User: What chemical problem does a nanobody face on the plant ADP-ribosyl cyclase/cyclic ADP-ribose hydrolase?

Expert: The site mixes nonpolar and aromatic side chains with charged and polar ones. A binder has to cover greasy surface without stripping water from charges it cannot pair. All structures and binding outcomes here are computed, not measured.

User: Here are the sequences, each numbered consecutively rather than by an antibody scheme.

Target: MASTSTQKASSVTISHTYDVFLSFRGEDTRKNFTDHLYKNLDAYGICTFRDDEELEKGRDIAFDLSRAIEESKIFIVIFSKNYANSRWCLNELLKIIESMEEEGKIVLPIFYHVNPSDVRKQLGSYGDAFANHEKDADEEKKARIQKWRTALSKASNLSGWHIDEQ

Starting nanobody: QVQLVESGGGLVQAGDSLRLSCAASGLTLGRSLSGWFRQAPGREREFVASIGIGSDNTYGTDSVKGRFAISRDNAKNTMYLQMNSLKPEDTAVYYCAALNFHRSANYGEYWGQGTQVTVSS

Structure prediction before any mutation:
């Protein structure tokens, strides 16, 4: 989607800690694509938050996550093979899509070695992930699973970048 | 005003080569995530290749691996897609695109108008 700069005359400047928020499955991309993207963004002075699930385990991630999202302008969501296996990633995606829909923030999907239609329709590895989430799910979990499915469909309907090799 | 303009498309035979160009104004390709997409009639737009922010790292979809090469000339602010060993299934409109993350104005994703590539068997 094309955009042009807009002038913000006399407005109160809202401080944003991050230009870019990276949502990713560390197992799939931490040491390769995501690290490379992060380093390039950082080298060009783009303030980037990297939500690394393995570094955030054991913290009150829900509280920190809400502030990190509030303080970010652009969200890059790196959909990889095991992204949907992570409840951490899926819950994060819910908040990111909420931020897009309620505050108009920009969400940019990157499809890393996954077919965008599989993400949109929850097929392939995404279908496998949801079969696991649905196993023995009670009604409350089934409702959350539907929210996750809806968020994936919304994110994957945005135009996105697709990476098929390392 | 950001503008991306593709050129270099055309009608060729299977096995031929083409080089597509994407000239940018209003943003700097070297500071953007830049790449090529394509759309065949009746199909969804699909990613072809990209080149990283401020680096020579490139990525490409499996169906073009070894046949297509993406490059960027920062002095001309122009991106290229060298397409070799073309096949009829490469027939599509090819679009260049750039994601600009710079803190100033012009955040976002920008697209060219497309250039037609037709590969006859």
């Amino acid at each position: 989607m094309a955009s042009t700069s807009t002038q913000k005359a006399s407005s109160v400047t809202i401080s944003h800690t991050y230009d870019v928020f990276l949502s990713f499955r560390g197992e799939d991309t931490r040491k390769n694509f995501t690290d490379h993207l992060y380093k390039n963004l950082d080298a060009y002075g783009i303030c980037t938050f990297r939500d690394d699930e393995e570094l955030e385990k054991g913290r009150d991630i829900a509280f920190d996550l809400s502030r990190a999202i509030e303080e970010s302008k652009i969200f890059i969501v790196i959909f990889s093979k095991n992204y949907a296996n992570s409840r951490w990633c899926l819950n994060e995606l819910l908040k990111i899509i909420e931020s897009m829909e309620e505050e108009g923030k920009i969400v940019l999907p990157i499809f890393y070695h996954v077919n965008p239609s599989d993400v949109r329709k929850q097929l392939g590895s995404y279908g496998d992930a949801f079969a696991n989430h649905e196993k023995d799910a009670d009604e409350e979990k089934k409702a959350r699973i539907q929210k996750w499915r809806t968020a994936l469909s919304k994110a994957s309907n945005l135009s996105g970048w697709h990476i098929d090799e390392q | 005003q950001v503008q991306l303009v593709e050129s270099g498309g055309g009608l060729v035979q299977a096995g031929d080569s083409l080089r597509l160009s994407c000239a940018a104004s209003g943003l700097t390709l070297g500071r953007s995530l830049s790449g090529w997409f394509r759309q065949a009639p009746g199909r969804e737009r699909e990613f072809v290749a990209s080149i990283g922010i401020g680096s020579d790292n490139t990525y490409g979809t499996d169906s073009v691996k070894g046949r297509f090469a993406i490059s960027r000339d920062n002095a001309k602010n122009t991106m290229y897609l060298q397409m070799n060993s073309l096949k009829p299934e490469d027939t599509a409109v090819y679009y260049c695109a750039a994601l600009n993350f710079h803190r100033s104005a012009n955040y976002g994703e920008y697209w060219g108008q497309g250039t037609q590539v037709t590969v006859s068997s």

Mutations are always in the nanobody, and the baseline is the best design so far. What does N100S/E109N do in CDR3?

Expert: The starting design has no reliable docked position, so neither original residue has assignable contacts. Predicted binding is essentially unchanged. Shortening one polar side chain and removing a negative charge leaves the placement uncertain, and the baseline stays.

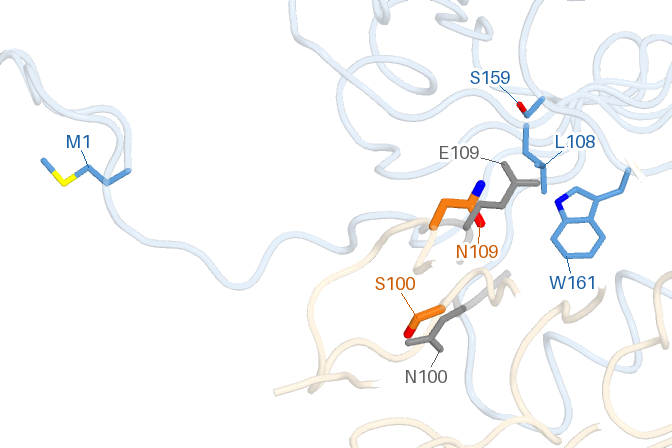
N100S/E109N is shown near target L108, S159 and W161, with old side chains gray, new ones orange and target residues blue, as in all the close-ups. Dashes in these pictures mark polar contacts in a single prediction; the text goes by what most predictions agree on, which may be fewer bonds.

User: What about Y59L/Y110F, changing tyrosines in CDR2 and CDR3?

Expert: Neither tyrosine has a known partner. The variant is about as likely to bind as the baseline, by the model. Both replacements lose a hydroxyl, but that yields no dependable pose, and neither is kept.

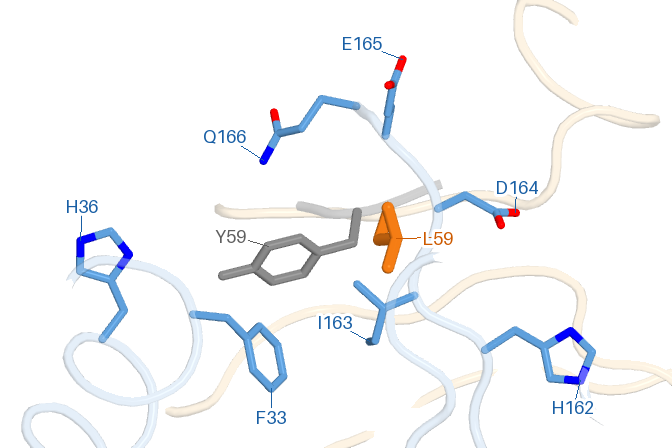
Y59L is shown with target F33, H36 and H162 through Q166.

User: And S50G/A98K, at small residues in CDR2 and CDR3 with no assigned contacts?

Expert: The pair is predicted to impair binding. Docking remains unresolved, so contacts cannot say why. Glycine adds flexibility, and lysine may fit poorly where only a methyl group sat.

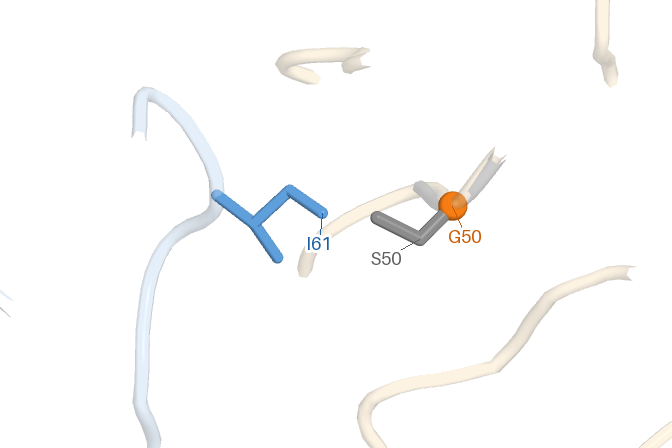
S50G is shown near target I61, with the old binder overlaid on the new pose.

User: How does N57V/L99T fare, again without known partners?

Expert: It is expected to hurt. CDR2 gains a nonpolar side chain and CDR3 loses one, but with no trustworthy pose, neither mutation can be singled out.

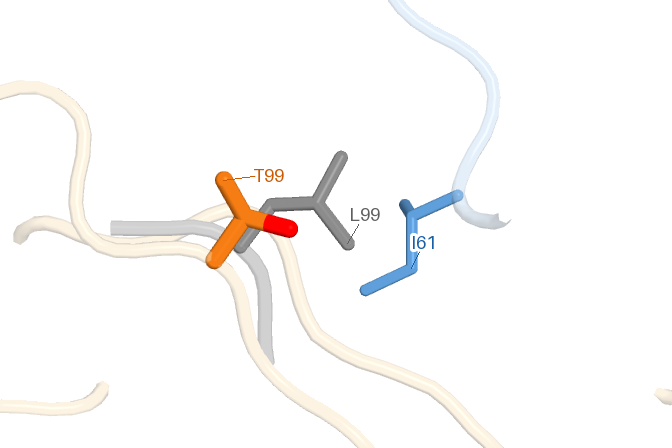
L99T is shown near target I61, with the old binder overlaid on the new pose.

User: What happens with S34M/I53P, in CDR1 and CDR2?

Expert: The original residues have no established contacts. Predicted binding is reduced, and the nanobody still has no settled position. Methionine's bulk or proline's backbone constraint might distort a loop.

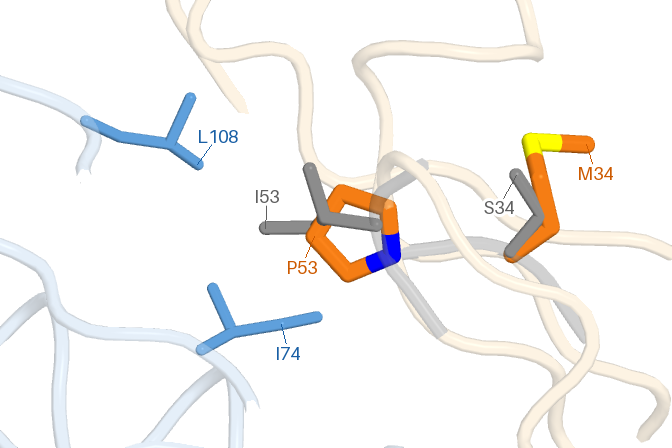
S34M/I53P is shown with target I74 and L108, with the old binder overlaid on the new pose.

User: Does G35V/Y107N, in CDR1 and CDR3, change anything?

Expert: These positions also lack defined partners. By the model, the variant is less likely to bind. No contacts explain this, though valine needs more room than glycine and asparagine gives up an aromatic ring.

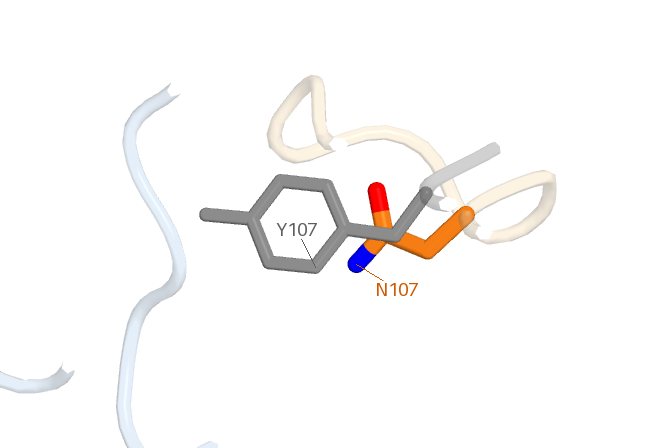
Y107N is shown with the old binder overlaid on the new pose and no target residue near enough to draw.

User: And S34L/G35D, two CDR1 neighbors whose contacts are equally unknown?

Expert: This is predicted to impair binding, with docking still uncertain. Each enlargement tried at 34 or 35 comes in an unfavorable variant, so space may be tight there, although none is tested alone.

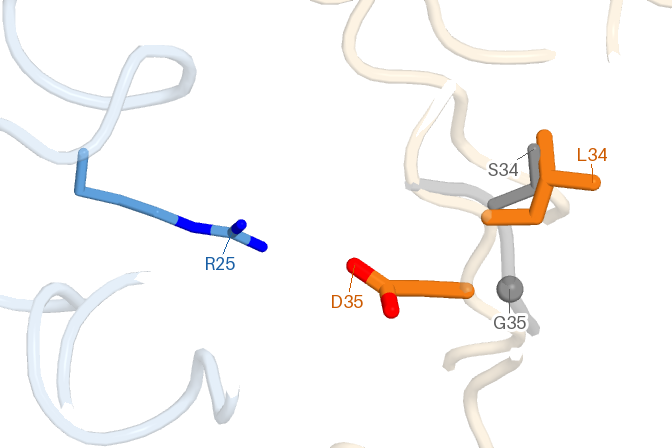
S34L/G35D is shown near target R25, with the old binder overlaid on the new pose.

User: What does G30M/E109L do, in CDR1 and CDR3?

Expert: Neither the glycine nor the glutamate has an identifiable partner. Predicted binding is improved, and this becomes the baseline. A credible pose appears, with binder L109 against target W161 and binder M30 grazing target Y44. Nonpolar side chains plausibly suit these aromatic rings. The earlier E109N variant suggests that removing the charge is not enough, but the credit here belongs to the pair.

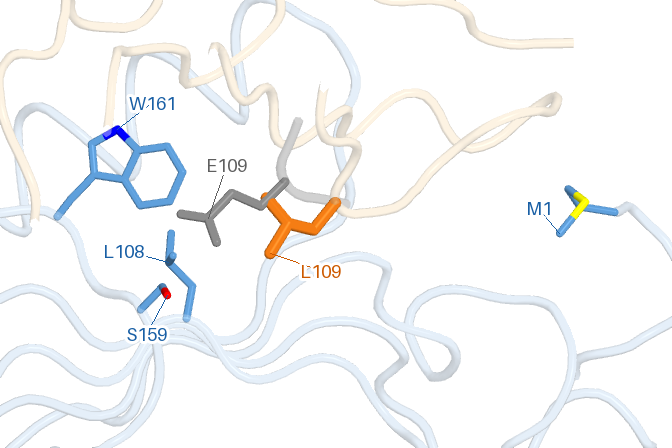
E109L is shown with target M1, L108, S159 and W161.

User: On that baseline, what about N57T/Y107R?

Expert: Binder N57, in CDR2, has no persistent target contact, while Y107, in CDR3, lies against target K73 and I74. The variant is much more likely to bind, by the model, and both mutations carry forward. R107 keeps that packing and adds a salt bridge to target D19. Arginine's hydrocarbon stem can cover nonpolar surface while its charged tip reaches the carboxylate. T57 still has no lasting contact, so R107 is the likelier cause, though it is not isolated.

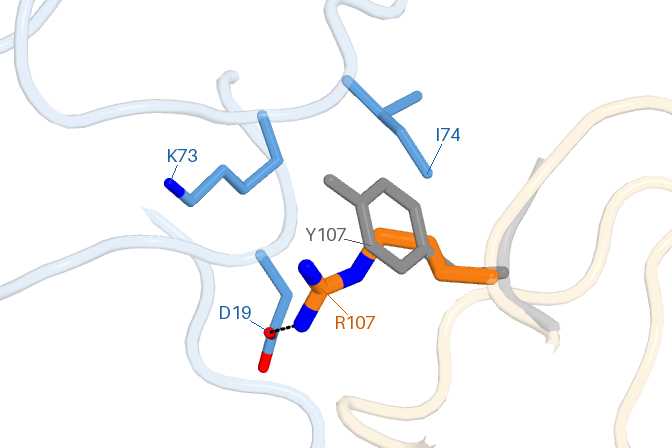
Y107R is shown with target D19, K73 and I74.

User: How does M30S/L109P compare?

Expert: In this baseline, binder M30 brushes target Y44, and L109 only skims target I106. Predicted binding is sharply reduced, and the defined pose is lost. Such light contacts hardly explain so large an effect. These residues may support the loop shapes, or proline may force an unsuitable bend into CDR3.

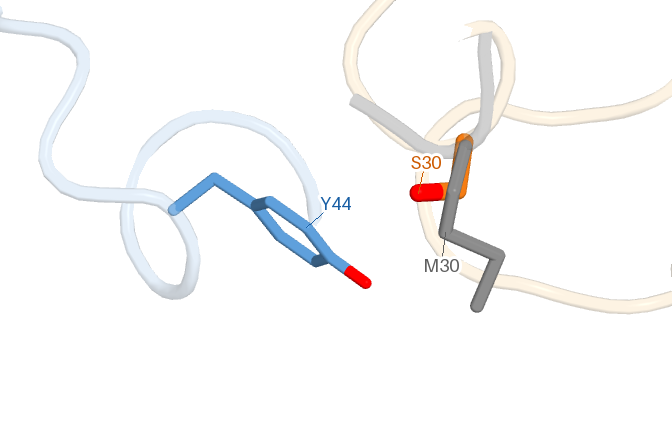
M30S is shown beside target Y44.

User: What is the effect of R31Y/I53V?

Expert: Binder R31, in CDR1, rests on target Y44. I53, in CDR2, packs against target L41 and Y44 and makes a backbone hydrogen bond with N40. The pair is expected to hurt considerably. Y31 still meets Y44, and V53 keeps the hydrogen bond but loses the packing. Either the shorter side chain at 53 or the loss of arginine's charge and flexibility could be responsible.

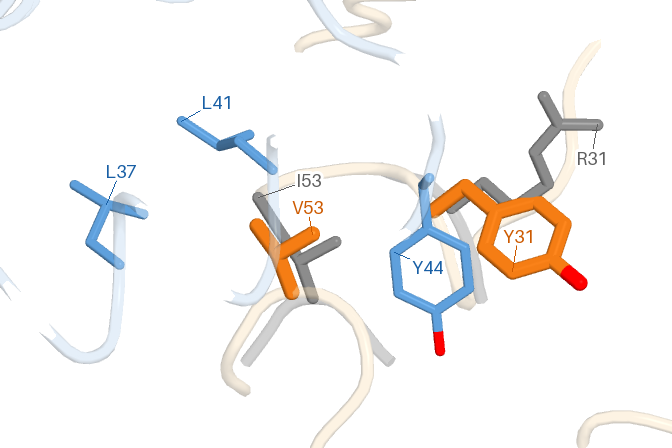
R31Y/I53V is shown with target L37, L41 and Y44.

User: And R31V/F101R?

Expert: Binder R31 lies on target Y44, and F101, in CDR3, nestles among target V20, L41, I46 and I76. The variant is far less likely to bind, by the model, and no longer docks reliably. Putting a charge into that greasy pocket is probably costly, though the shortened residue 31 may share the blame.

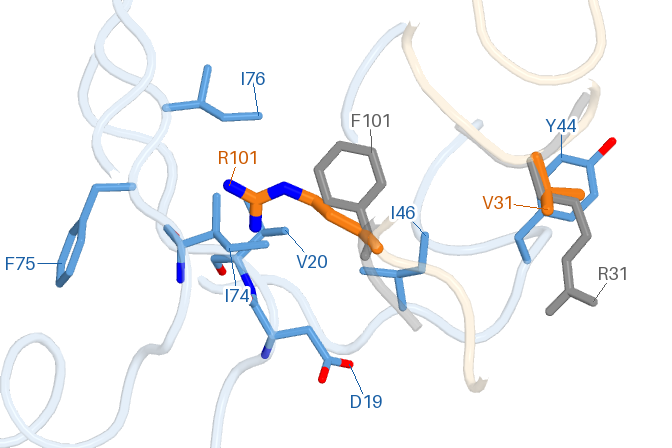
R31V/F101R is overlaid on the earlier design's pose, with target residues including V20, Y44, I46 and I76.

User: What about I53V/S55D, both in CDR2?

Expert: Binder I53 has its backbone bond to target N40 and its packing on L41 and Y44, while S55 has no stable partner. The pair is predicted to improve binding and becomes the baseline. V53 again keeps only the backbone bond, but D55 forms hydrogen bonds with target H36 and N40. A carboxylate is a good acceptor for these helix side chains, which probably explains the gain. Since valine is tolerated here, R31Y becomes the stronger suspect in R31Y/I53V.

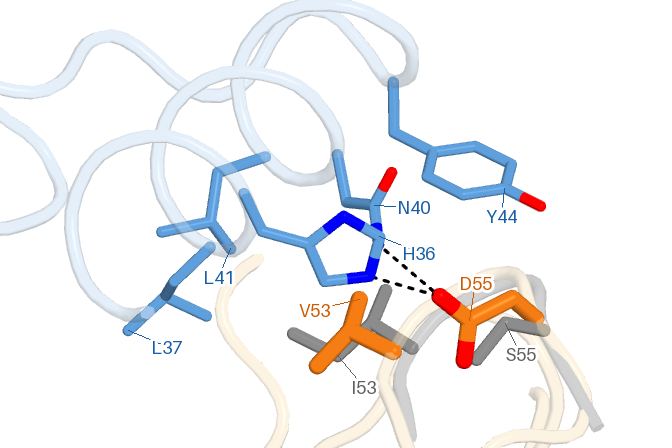
I53V/S55D is shown with target H36, L37, N40, L41 and Y44.

User: What happens with R31I/L33V in CDR1?

Expert: Binder R31 sits against target Y44, and L33 against target W161. Predicted binding is greatly reduced, and the pose becomes unreliable. Valine may be too short to reach the tryptophan. Every variant replacing R31 fares much worse, which suggests the arginine matters, although each carries another mutation.

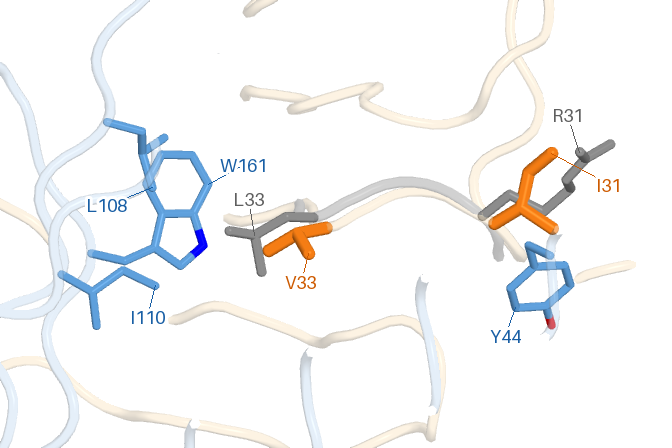
R31I/L33V is overlaid on the earlier design's pose, with target Y44, L108, I110 and W161.

User: And R107H/L109V in CDR3?

Expert: Binder R107 pairs with target D19 and lies along K73 and I74, while L109 lightly touches target I106 and W161. The variant is predicted to impair binding severely. H107 keeps the packing but loses the salt bridge, and V109 has no consistent contact. Histidine is shorter and mostly neutral, so like the original tyrosine it probably cannot satisfy D19. Valine's shorter reach may add to the loss.

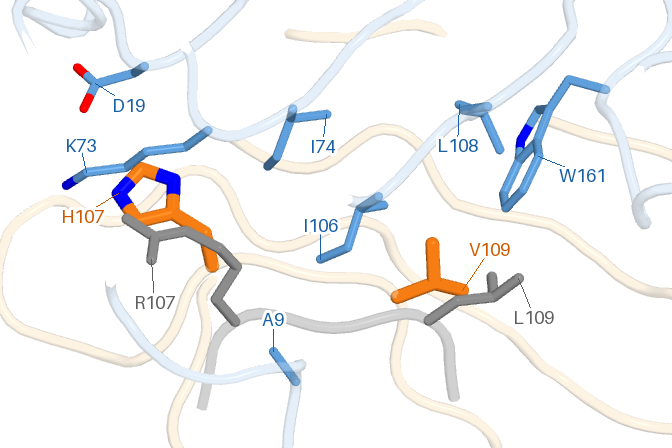
R107H/L109V is shown with target residues including D19, K73, I74, I106 and W161.

User: Which design comes out best overall?

Expert: The one carrying G30M/I53V/S55D/N57T/Y107R/E109L. By the model, it is much more likely to bind than the starting nanobody, and its interface is confidently placed.

Final nanobody: QVQLVESGGGLVQAGDSLRLSCAASGLTLMRSLSGWFRQAPGREREFVASIGVGDDTTYGTDSVKGRFAISRDNAKNTMYLQMNSLKPEDTAVYYCAALNFHRSANRGLYWGQGTQVTVSS

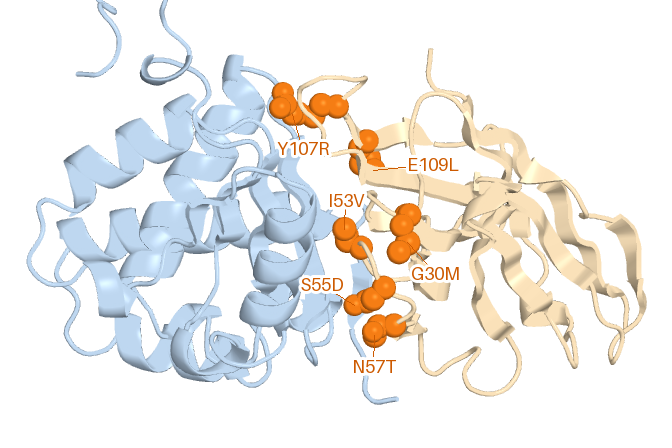
The final complex is shown with the target pale blue, the binder pale orange and side chains that differ from the start as orange spheres.

User: So what does this target want from a binder?

Expert: The predictions favor a nonpolar core with matched polar groups around it. Binder F101 fills the pocket of target V20, L41, I46 and I76, and L99 covers target I74 and L108. Target W161 is surrounded by binder L33, S50 and framework F37 and F47, while binder Y59 rests on target I163. These contacts come from the final structure, and most are not tested individually.

Around that core, the predictions favor arginine at binder 107, which joins R103 in pairing with target D19, and an acceptor such as aspartate at 55 for target H36 and N40. They also favor keeping binder R31 against target Y44, the backbone bond from 53 to target N40, and methionine at 30 with leucine at 109, despite their marginal contacts. Framework E44 pairs with target R120, whereas binder D62 sits near the like-charged target D164, a possible liability left untested.

Judging from paired mutations, the changes to avoid are a charge at 101, replacement of R31 or R107, and shorter or backbone-constraining residues at 33 and 109.